The target was the MSP domain of the vesicle-associated membrane protein-associated protein SCS2 from Saccharomyces cerevisiae.

Target sequence: AVEISPDVLVYKSPLTEQSTEYASISNNSDQTIAFKVKTTAPKFYCVRPNAAVVAPGETIQVQVIFLGLTEEPAADFKCRDKFLVITLPSPYDLNGKAVADVWSDLEAEFKQQAISKKIKVKYL

Starting antibody Fv, numbered sequentially along each chain: VH: EVTLKESGPALVKPTQTLTLTCTFSGFTSSIDDILVGWIRQPPGKALEWLANIRPEDKKDYNPSLKNRLTISKDTSKNQVVLTMTNMDPVDTATYYCARPDAQGFAVWGQGTMVTVSS VL: DIQMTQSPSSLSASVGDRVTITCLASEDRSTSLAWYQQKPGKAPKLLIYAGSYLRSGVPSRFSGSGSGTDYTLTISSLQPEDFATYYCQQGDKKHETFGGGTKVEIK

Backbone model:
Amino acid sequence: AVEISPDVLVYKSPLTEQSTEYASISNNSDQTIAFKVKTTAPKFYCVRPNAAVVAPGETIQVQVIFLGLTEEPAADFKCRDKFLVITLPSPYDLNGKAVADVWSDLEAEFKQQAISKKIKVKYL
Amino acid sequence: EVTLKESGPALVKPTQTLTLTCTFSGFTSSIDDILVGWIRQPPGKALEWLANIRPEDKKDYNPSLKNRLTISKDTSKNQVVLTMTNMDPVDTATYYCARPDAQGFAVWGQGTMVTVSS
Amino acid sequence: DIQMTQSPSSLSASVGDRVTITCLASEDRSTSLAWYQQKPGKAPKLLIYAGSYLRSGVPSRFSGSGSGTDYTLTISSLQPEDFATYYCQQGDKKHETFGGGTKVEIK
């Protein structure tokens, strides 16, 4: 099975500094998968890598870098940013193509085997 | 925090290319990891967003102007550069660089006035 | 792409008046809606973020409200320093859009 963690990315004060949190994608299946990361707020994060393949039995760490704010938010502010990690089987050699170039083909063939997870963001 | 300052020509002739530079000061880090935008304002008129440049050289342009605009970073000089081709008198405006974050455009340069006339 | 309709385009008011400015967005982006104040010859100043949160140092007479596509900036008791032009602004994933502005003038 494919496991995606965490459920919530937590960024701690000071929120005025750039900071990195991590998501983890574990491929416990017997075939190569491809993933991509979508977000509701792409201008304010850097996601590295934002798409890749994961070989059978491997785990990849995804850096989710918050670019920071110009001042601390109100104490009661609730961040509504979300990430969506989507995985699909990727059993074919990409022949040097990026995951983005083959994603629609993978969706067309493997949509019913997609595994996805919504990841919330919290400020502390 | 950083401060921003726009520089460029005060006067440009119609059809020429405008080149504007946003220089960061008061910091020692690379601009590769920050978001910078450009906004203009014709005299007496509304603010108009032009372009943003994001980390990893990702760029977004105002769709109505995208074929005239190019935004880039010069990391060695801690500068962001905007070019706008085929200038016309209607492009006369104050041009601002600014740093957006998730709250909005909180940090602005002072602006630079560009007049387009023969 | 988001379209922003701001109204009125101008208004005249006296010190002490309650002033209301509206912004209609073409799409629901409630978490990104911001309000700015701009005085002549100056860069805009960010007042309110995410529809209703005040930036540090912004007087409490300013408030933002609304949801979905309809947003309001209210000044509960207009002061002499509040005569300015006000802009709303919202972004989508790639682009930014400012409203047309509301000039608040002394009556």

All structures and effects were computed rather than measured, with each effect obtained by comparing how favorably the predicted interfaces were rated.

The first variant combined heavy-chain p.Asp101Ser in CDR-H3 with light-chain p.Gly91Trp and p.Asp92Pro in CDR-L3, and predicted affinity was essentially unchanged. The serine still lay against target Leu69 but lacked the aspartate's hydrogen bonds to target Thr70. Where glycine had only grazed target Lys43, tryptophan packed against it and the adjacent Phe44, while proline preserved a backbone hydrogen bond to the same lysine. New packing may have offset lost hydrogen bonding, and the starting design remained the parent sequence.

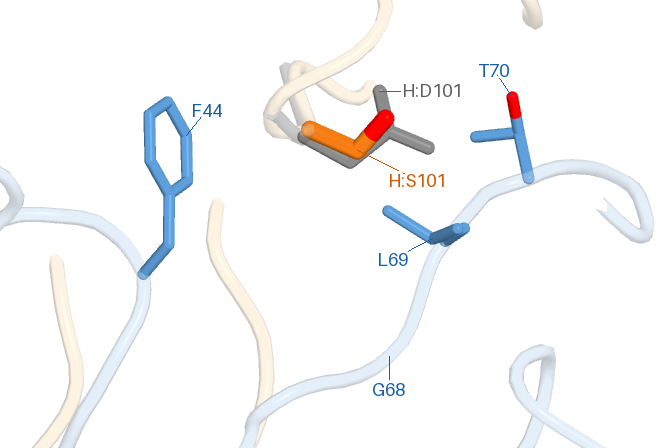
Heavy-chain p.Asp101Ser beside target Phe44, Gly68, Leu69 and Thr70, with the old side chain gray, the new one orange and target residues blue. Throughout, dashed lines are the polar contacts of just the one model drawn; some don't hold up in repeat predictions, and the text doesn't count them.

Heavy-chain p.Glu56Trp, in CDR-H2, left predicted affinity about level. Glutamate had touched target Cys46 and formed a salt bridge with target Arg48, whereas tryptophan rested against both strand residues. Elsewhere, heavy-chain Leu35 lost contact with target Phe44. The broad indole ring may have compensated for the missing charge pair in this background, but the edit was not kept.

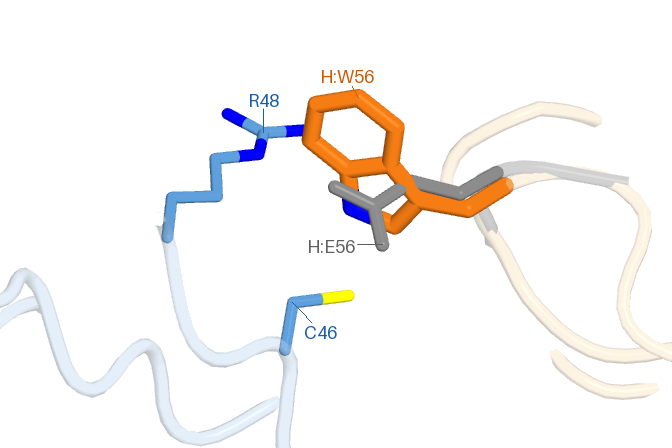
Heavy-chain p.Glu56Trp with target Cys46 and Arg48.

With light-chain p.Glu96Asp in CDR-L3, predicted affinity increased. Both acids formed a salt bridge with target Lys43, and heavy-chain Gln103 gained contact with target Leu69. Aspartate is shorter by a methylene group, so it may have held the lysine at a better distance or with less loss of flexibility. The edit entered the parent sequence.

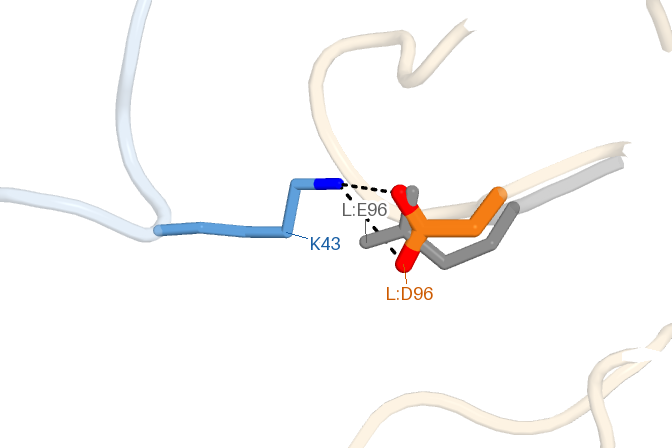
Light-chain p.Glu96Asp with target Lys43.

Combining heavy-chain p.Glu56Gln with light-chain p.Arg55Lys and p.Lys94Glu made no appreciable difference to predicted affinity. The neutral glutamine gave up the salt bridge to target Arg48, although heavy-chain Asp33 formed one instead, possibly in compensation. In CDR-L2, the new lysine reproduced arginine's hydrogen bond to target Thr70 and salt bridge to target Glu71. Light-chain Glu94 scarcely reached the target. None of these edits was retained.

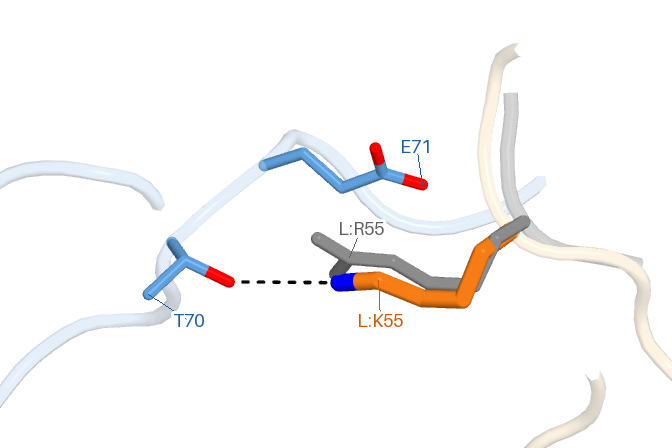
Light-chain p.Arg55Lys with target Thr70 and Glu71.

Light-chain p.Lys94Leu, in CDR-L3, increased predicted affinity slightly. The original lysine had merely brushed target Lys43, whereas leucine settled against target Pro42. A nonpolar side chain suits the proline ring, and this added packing plausibly explained the small gain. The leucine was carried forward alongside light-chain Asp96.

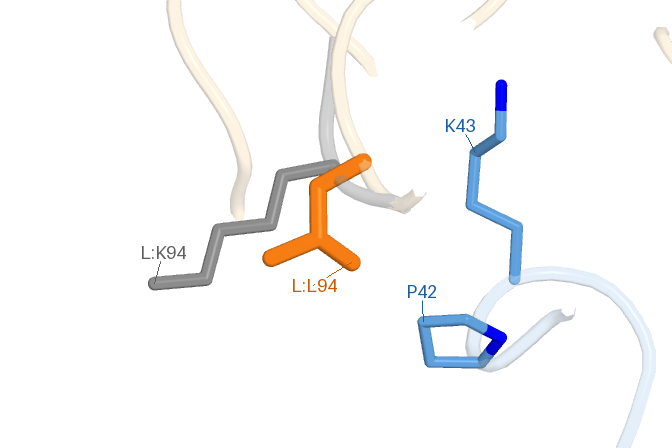
Light-chain p.Lys94Leu next to target Pro42 and Lys43.

The CDR-H2 edit heavy-chain p.Arg54Asp decreased predicted affinity and was discarded. Arginine had donated a hydrogen bond to the backbone of target Pro42 and lain along target Lys43, while aspartate made no lasting contact. An acid might seem suited to a nearby lysine, but this one was probably too short to reach it and could not replace arginine as a donor.

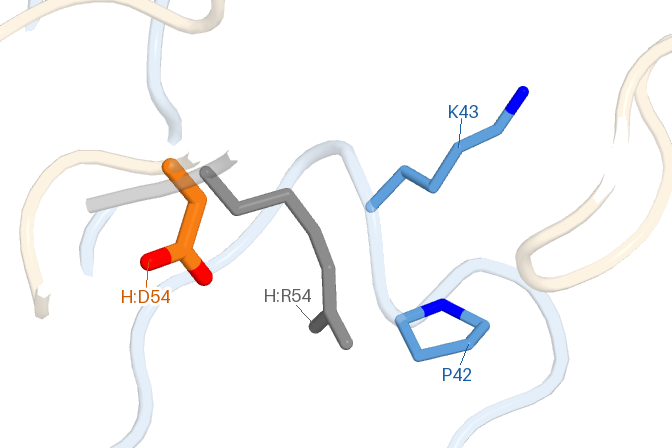
Heavy-chain p.Arg54Asp next to target Pro42 and Lys43.

After light-chain p.Ser30Asp in CDR-L1, predicted affinity stayed much the same. Neither residue engaged the target consistently, so the added charge apparently had no partner. Some packing against target Thr70 and Phe77 disappeared elsewhere without evident cost, and the parent sequence was left as it was.

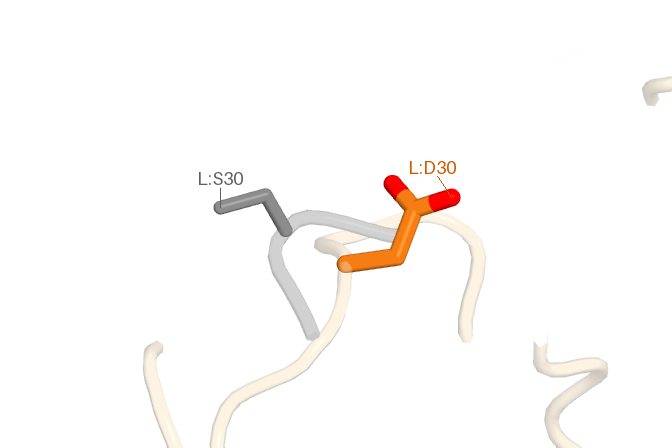
Light-chain p.Ser30Asp, with no target residue near enough to be drawn.

A variant carrying heavy-chain p.Leu35Val and p.Gln103Arg with light-chain p.Lys93Ser showed decreased predicted affinity. In CDR-H1, the smaller valine kept leucine's contact with target Lys43 but not with Phe44. In CDR-H3, glutamine had touched target Leu69 and hydrogen-bonded to the backbone of target Glu71; arginine instead met target Phe44 and paired with target Asp81. The serine gave up packing against target Pro42. The new salt bridge seemingly did not repay these losses, although the variant could not assign blame to any single edit. All were dropped.

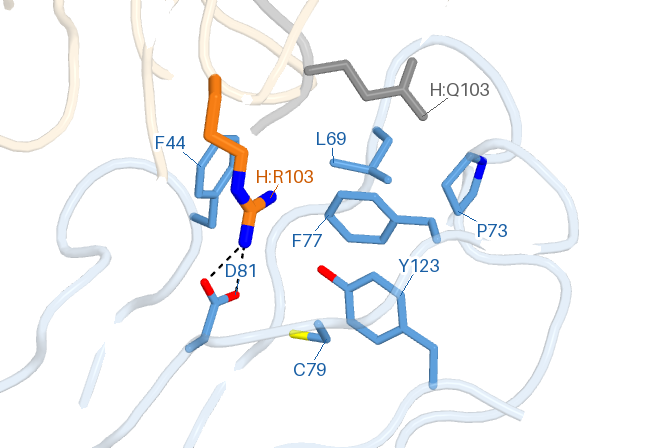
Heavy-chain p.Gln103Arg among target residues including Phe44, Leu69, Phe77 and Asp81.

Heavy-chain p.Glu56Trp, now made in the parent sequence containing light-chain Leu94 and Asp96, decreased predicted affinity. Tryptophan again packed against target Cys46 and Arg48 at the expense of the salt bridge, and heavy-chain Val107 lost contact with target Thr70. Because the same edit had earlier been neutral, its cost seemed to depend on the background, for reasons the contacts did not reveal. Glutamate was retained.

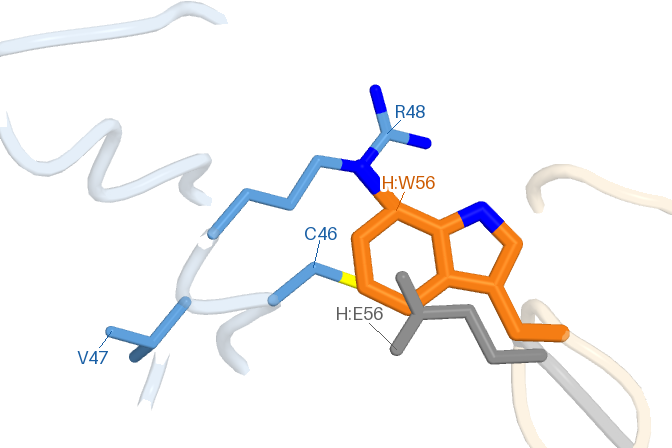
Heavy-chain p.Glu56Trp beside target Cys46, Val47 and Arg48.

At the neighboring CDR-H2 position, heavy-chain p.Pro55Phe had little effect on predicted affinity. Phenylalanine maintained proline's contacts with target Cys46 and Leu67 and extended to target Tyr45. Heavy-chain Asp33 also engaged target Gln18 and Arg48, but some packing against target Thr70 and Phe77 was lost. The site thus appeared to accommodate a larger ring without net benefit, and the edit was not adopted.

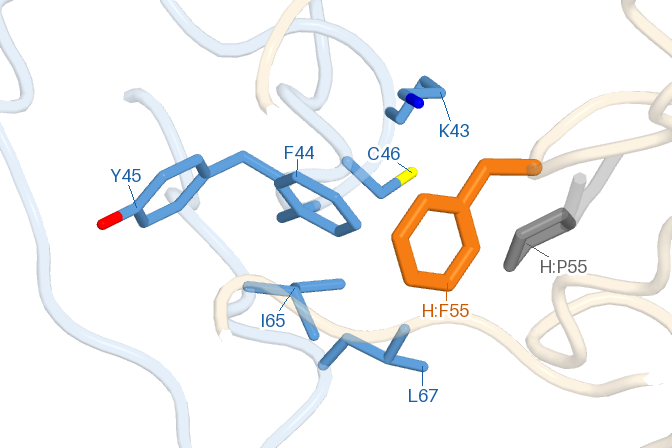
Heavy-chain p.Pro55Phe among target residues including Tyr45, Cys46 and Leu67.

When light-chain p.Lys93Ser was made alone, predicted affinity held steady. This CDR-L3 position exchanged packing against target Pro42 for a backbone hydrogen bond to target Lys43, an interaction that needs no long side chain. The result suggested that the earlier decrease involving this serine owed more to the accompanying heavy-chain edits, or to their combination with it. The parent sequence kept its lysine.

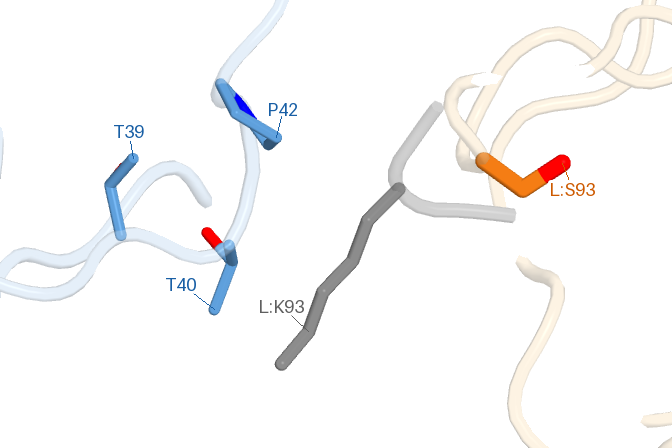
Light-chain p.Lys93Ser near target Thr39, Thr40 and Pro42.

On its own, heavy-chain p.Glu56Gln probably decreased predicted affinity, and it was set aside. Glutamine touched target Cys46 but, though similar to glutamate in size, lacked the charge for a salt bridge with target Arg48. Heavy-chain Asp33 did not take over that pairing as it had in the combined variant, which may account for the different outcomes.

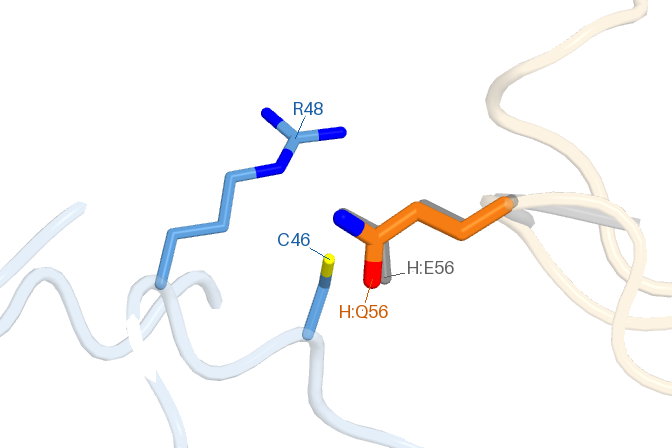
Heavy-chain p.Glu56Gln with target Cys46 and Arg48.

Heavy-chain p.Val107Tyr, in CDR-H3, produced no clear shift in predicted affinity. Valine and tyrosine both lay against target Thr70, so the larger ring apparently found little extra surface to cover. Hydrogen bonds gained elsewhere, from the light chain to target Arg80 and Lys43, brought no overall advantage, and valine stayed.

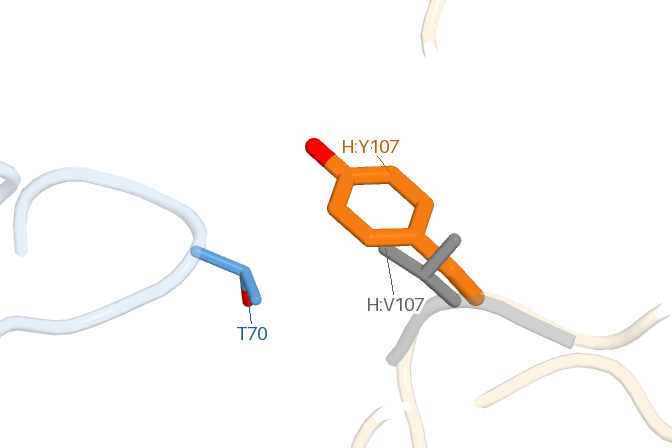
Heavy-chain p.Val107Tyr beside target Thr70.

The framework edit light-chain p.Tyr49Ile caused a large decrease in predicted affinity and was rejected. Tyrosine had hydrogen-bonded to the backbone of target Ala74 and packed against target Phe77. Isoleucine, shorter and without a hydroxyl, lost the bond and hardly reached the phenylalanine. This target loop therefore seemed to favor an aromatic ring with a polar tip, supplied here from outside the CDRs.

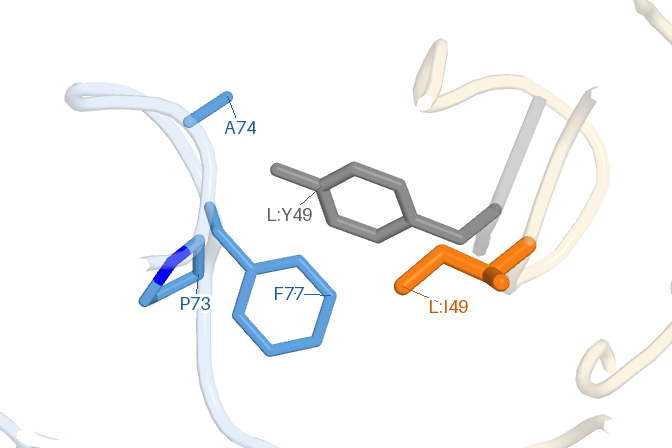
Light-chain p.Tyr49Ile with target Pro73, Ala74 and Phe77.

With light-chain p.Arg55Tyr in CDR-L2, predicted affinity decreased. Tyrosine still touched target Glu71 but made neither arginine's salt bridge to it nor the hydrogen bond to target Thr70. Since lysine had preserved both in a variant that came out level, positive charge was the likely requirement here. Arginine remained in the parent sequence.

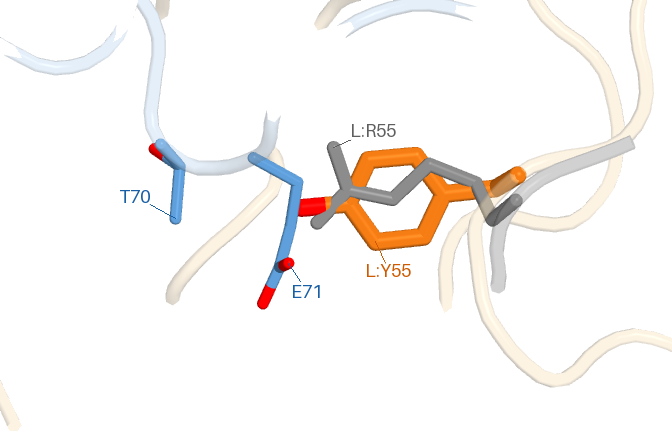
Light-chain p.Arg55Tyr with target Thr70 and Glu71.

Heavy-chain p.Leu35Val and p.Pro100Leu, together with light-chain p.Thr31His, increased predicted affinity. In CDR-H3, proline had made no consistent contact, whereas leucine packed against target Lys43 and Phe44, the surface from which the shortened heavy-chain residue 35 largely withdrew. In CDR-L1, histidine rested against target Arg80, which threonine had not reliably reached in the parent sequence. Valine may have made room for the new leucine, a partner it lacked in its earlier variant, but the individual contributions were not separated. All three edits were kept.

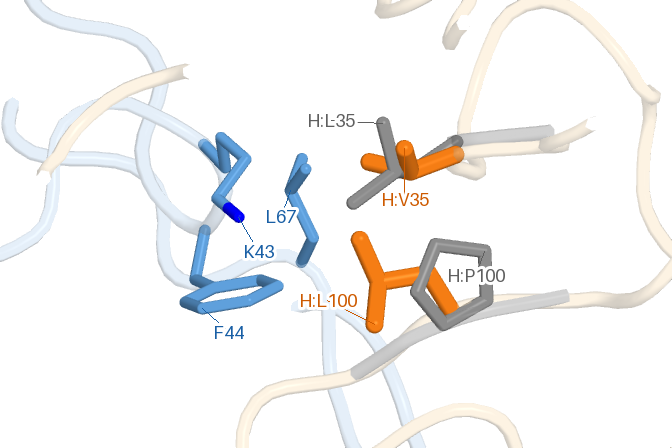
Heavy-chain p.Leu35Val and p.Pro100Leu beside target Lys43, Phe44 and Leu67.

This variant was the best overall, with a large increase in predicted affinity over the start and a confidently modelled interface. It carried heavy-chain p.Leu35Val and p.Pro100Leu and light-chain p.Thr31His, p.Lys94Leu and p.Glu96Asp.

Final sequence: VH: EVTLKESGPALVKPTQTLTLTCTFSGFTSSIDDIVVGWIRQPPGKALEWLANIRPEDKKDYNPSLKNRLTISKDTSKNQVVLTMTNMDPVDTATYYCARLDAQGFAVWGQGTMVTVSS VL: DIQMTQSPSSLSASVGDRVTITCLASEDRSHSLAWYQQKPGKAPKLLIYAGSYLRSGVPSRFSGSGSGTDYTLTISSLQPEDFATYYCQQGDKLHDTFGGGTKVEIK

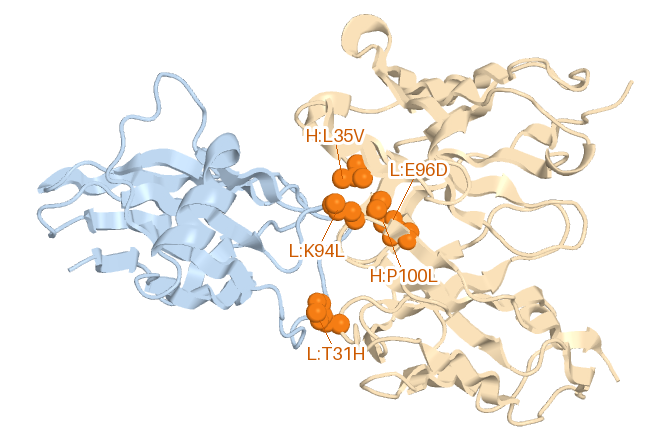
The whole final complex, with the target pale blue, the binder pale orange and side chains that differ from the start as orange spheres.

Taken together, the predictions favored a binder that gripped the target's loops with nonpolar packing and well-placed charges. Around target Pro42, Lys43 and Phe44, they favored a long hydrogen-bond donor at heavy-chain position 54, a short acid at light-chain position 96 and, more modestly, leucine at light-chain position 94. Heavy-chain Leu100 and Val35 were supported only as a set with light-chain His31, which faced target Arg80. Along target Thr70 to Phe77, the preferred partners were tyrosine at light-chain position 49 and a positive side chain at light-chain position 55. On the strand, target Arg48 was most reliably served by glutamate at heavy-chain position 56.

The predictions argued against shortening and reversing the charge of heavy-chain Arg54, removing the charge at light-chain position 55 or heavy-chain position 56 and, above all, exchanging light-chain Tyr49 for a smaller aliphatic residue. Extra aromatic bulk at heavy-chain positions 55 and 107, or an acid out of the target's reach at light-chain position 30, offered no predicted gain.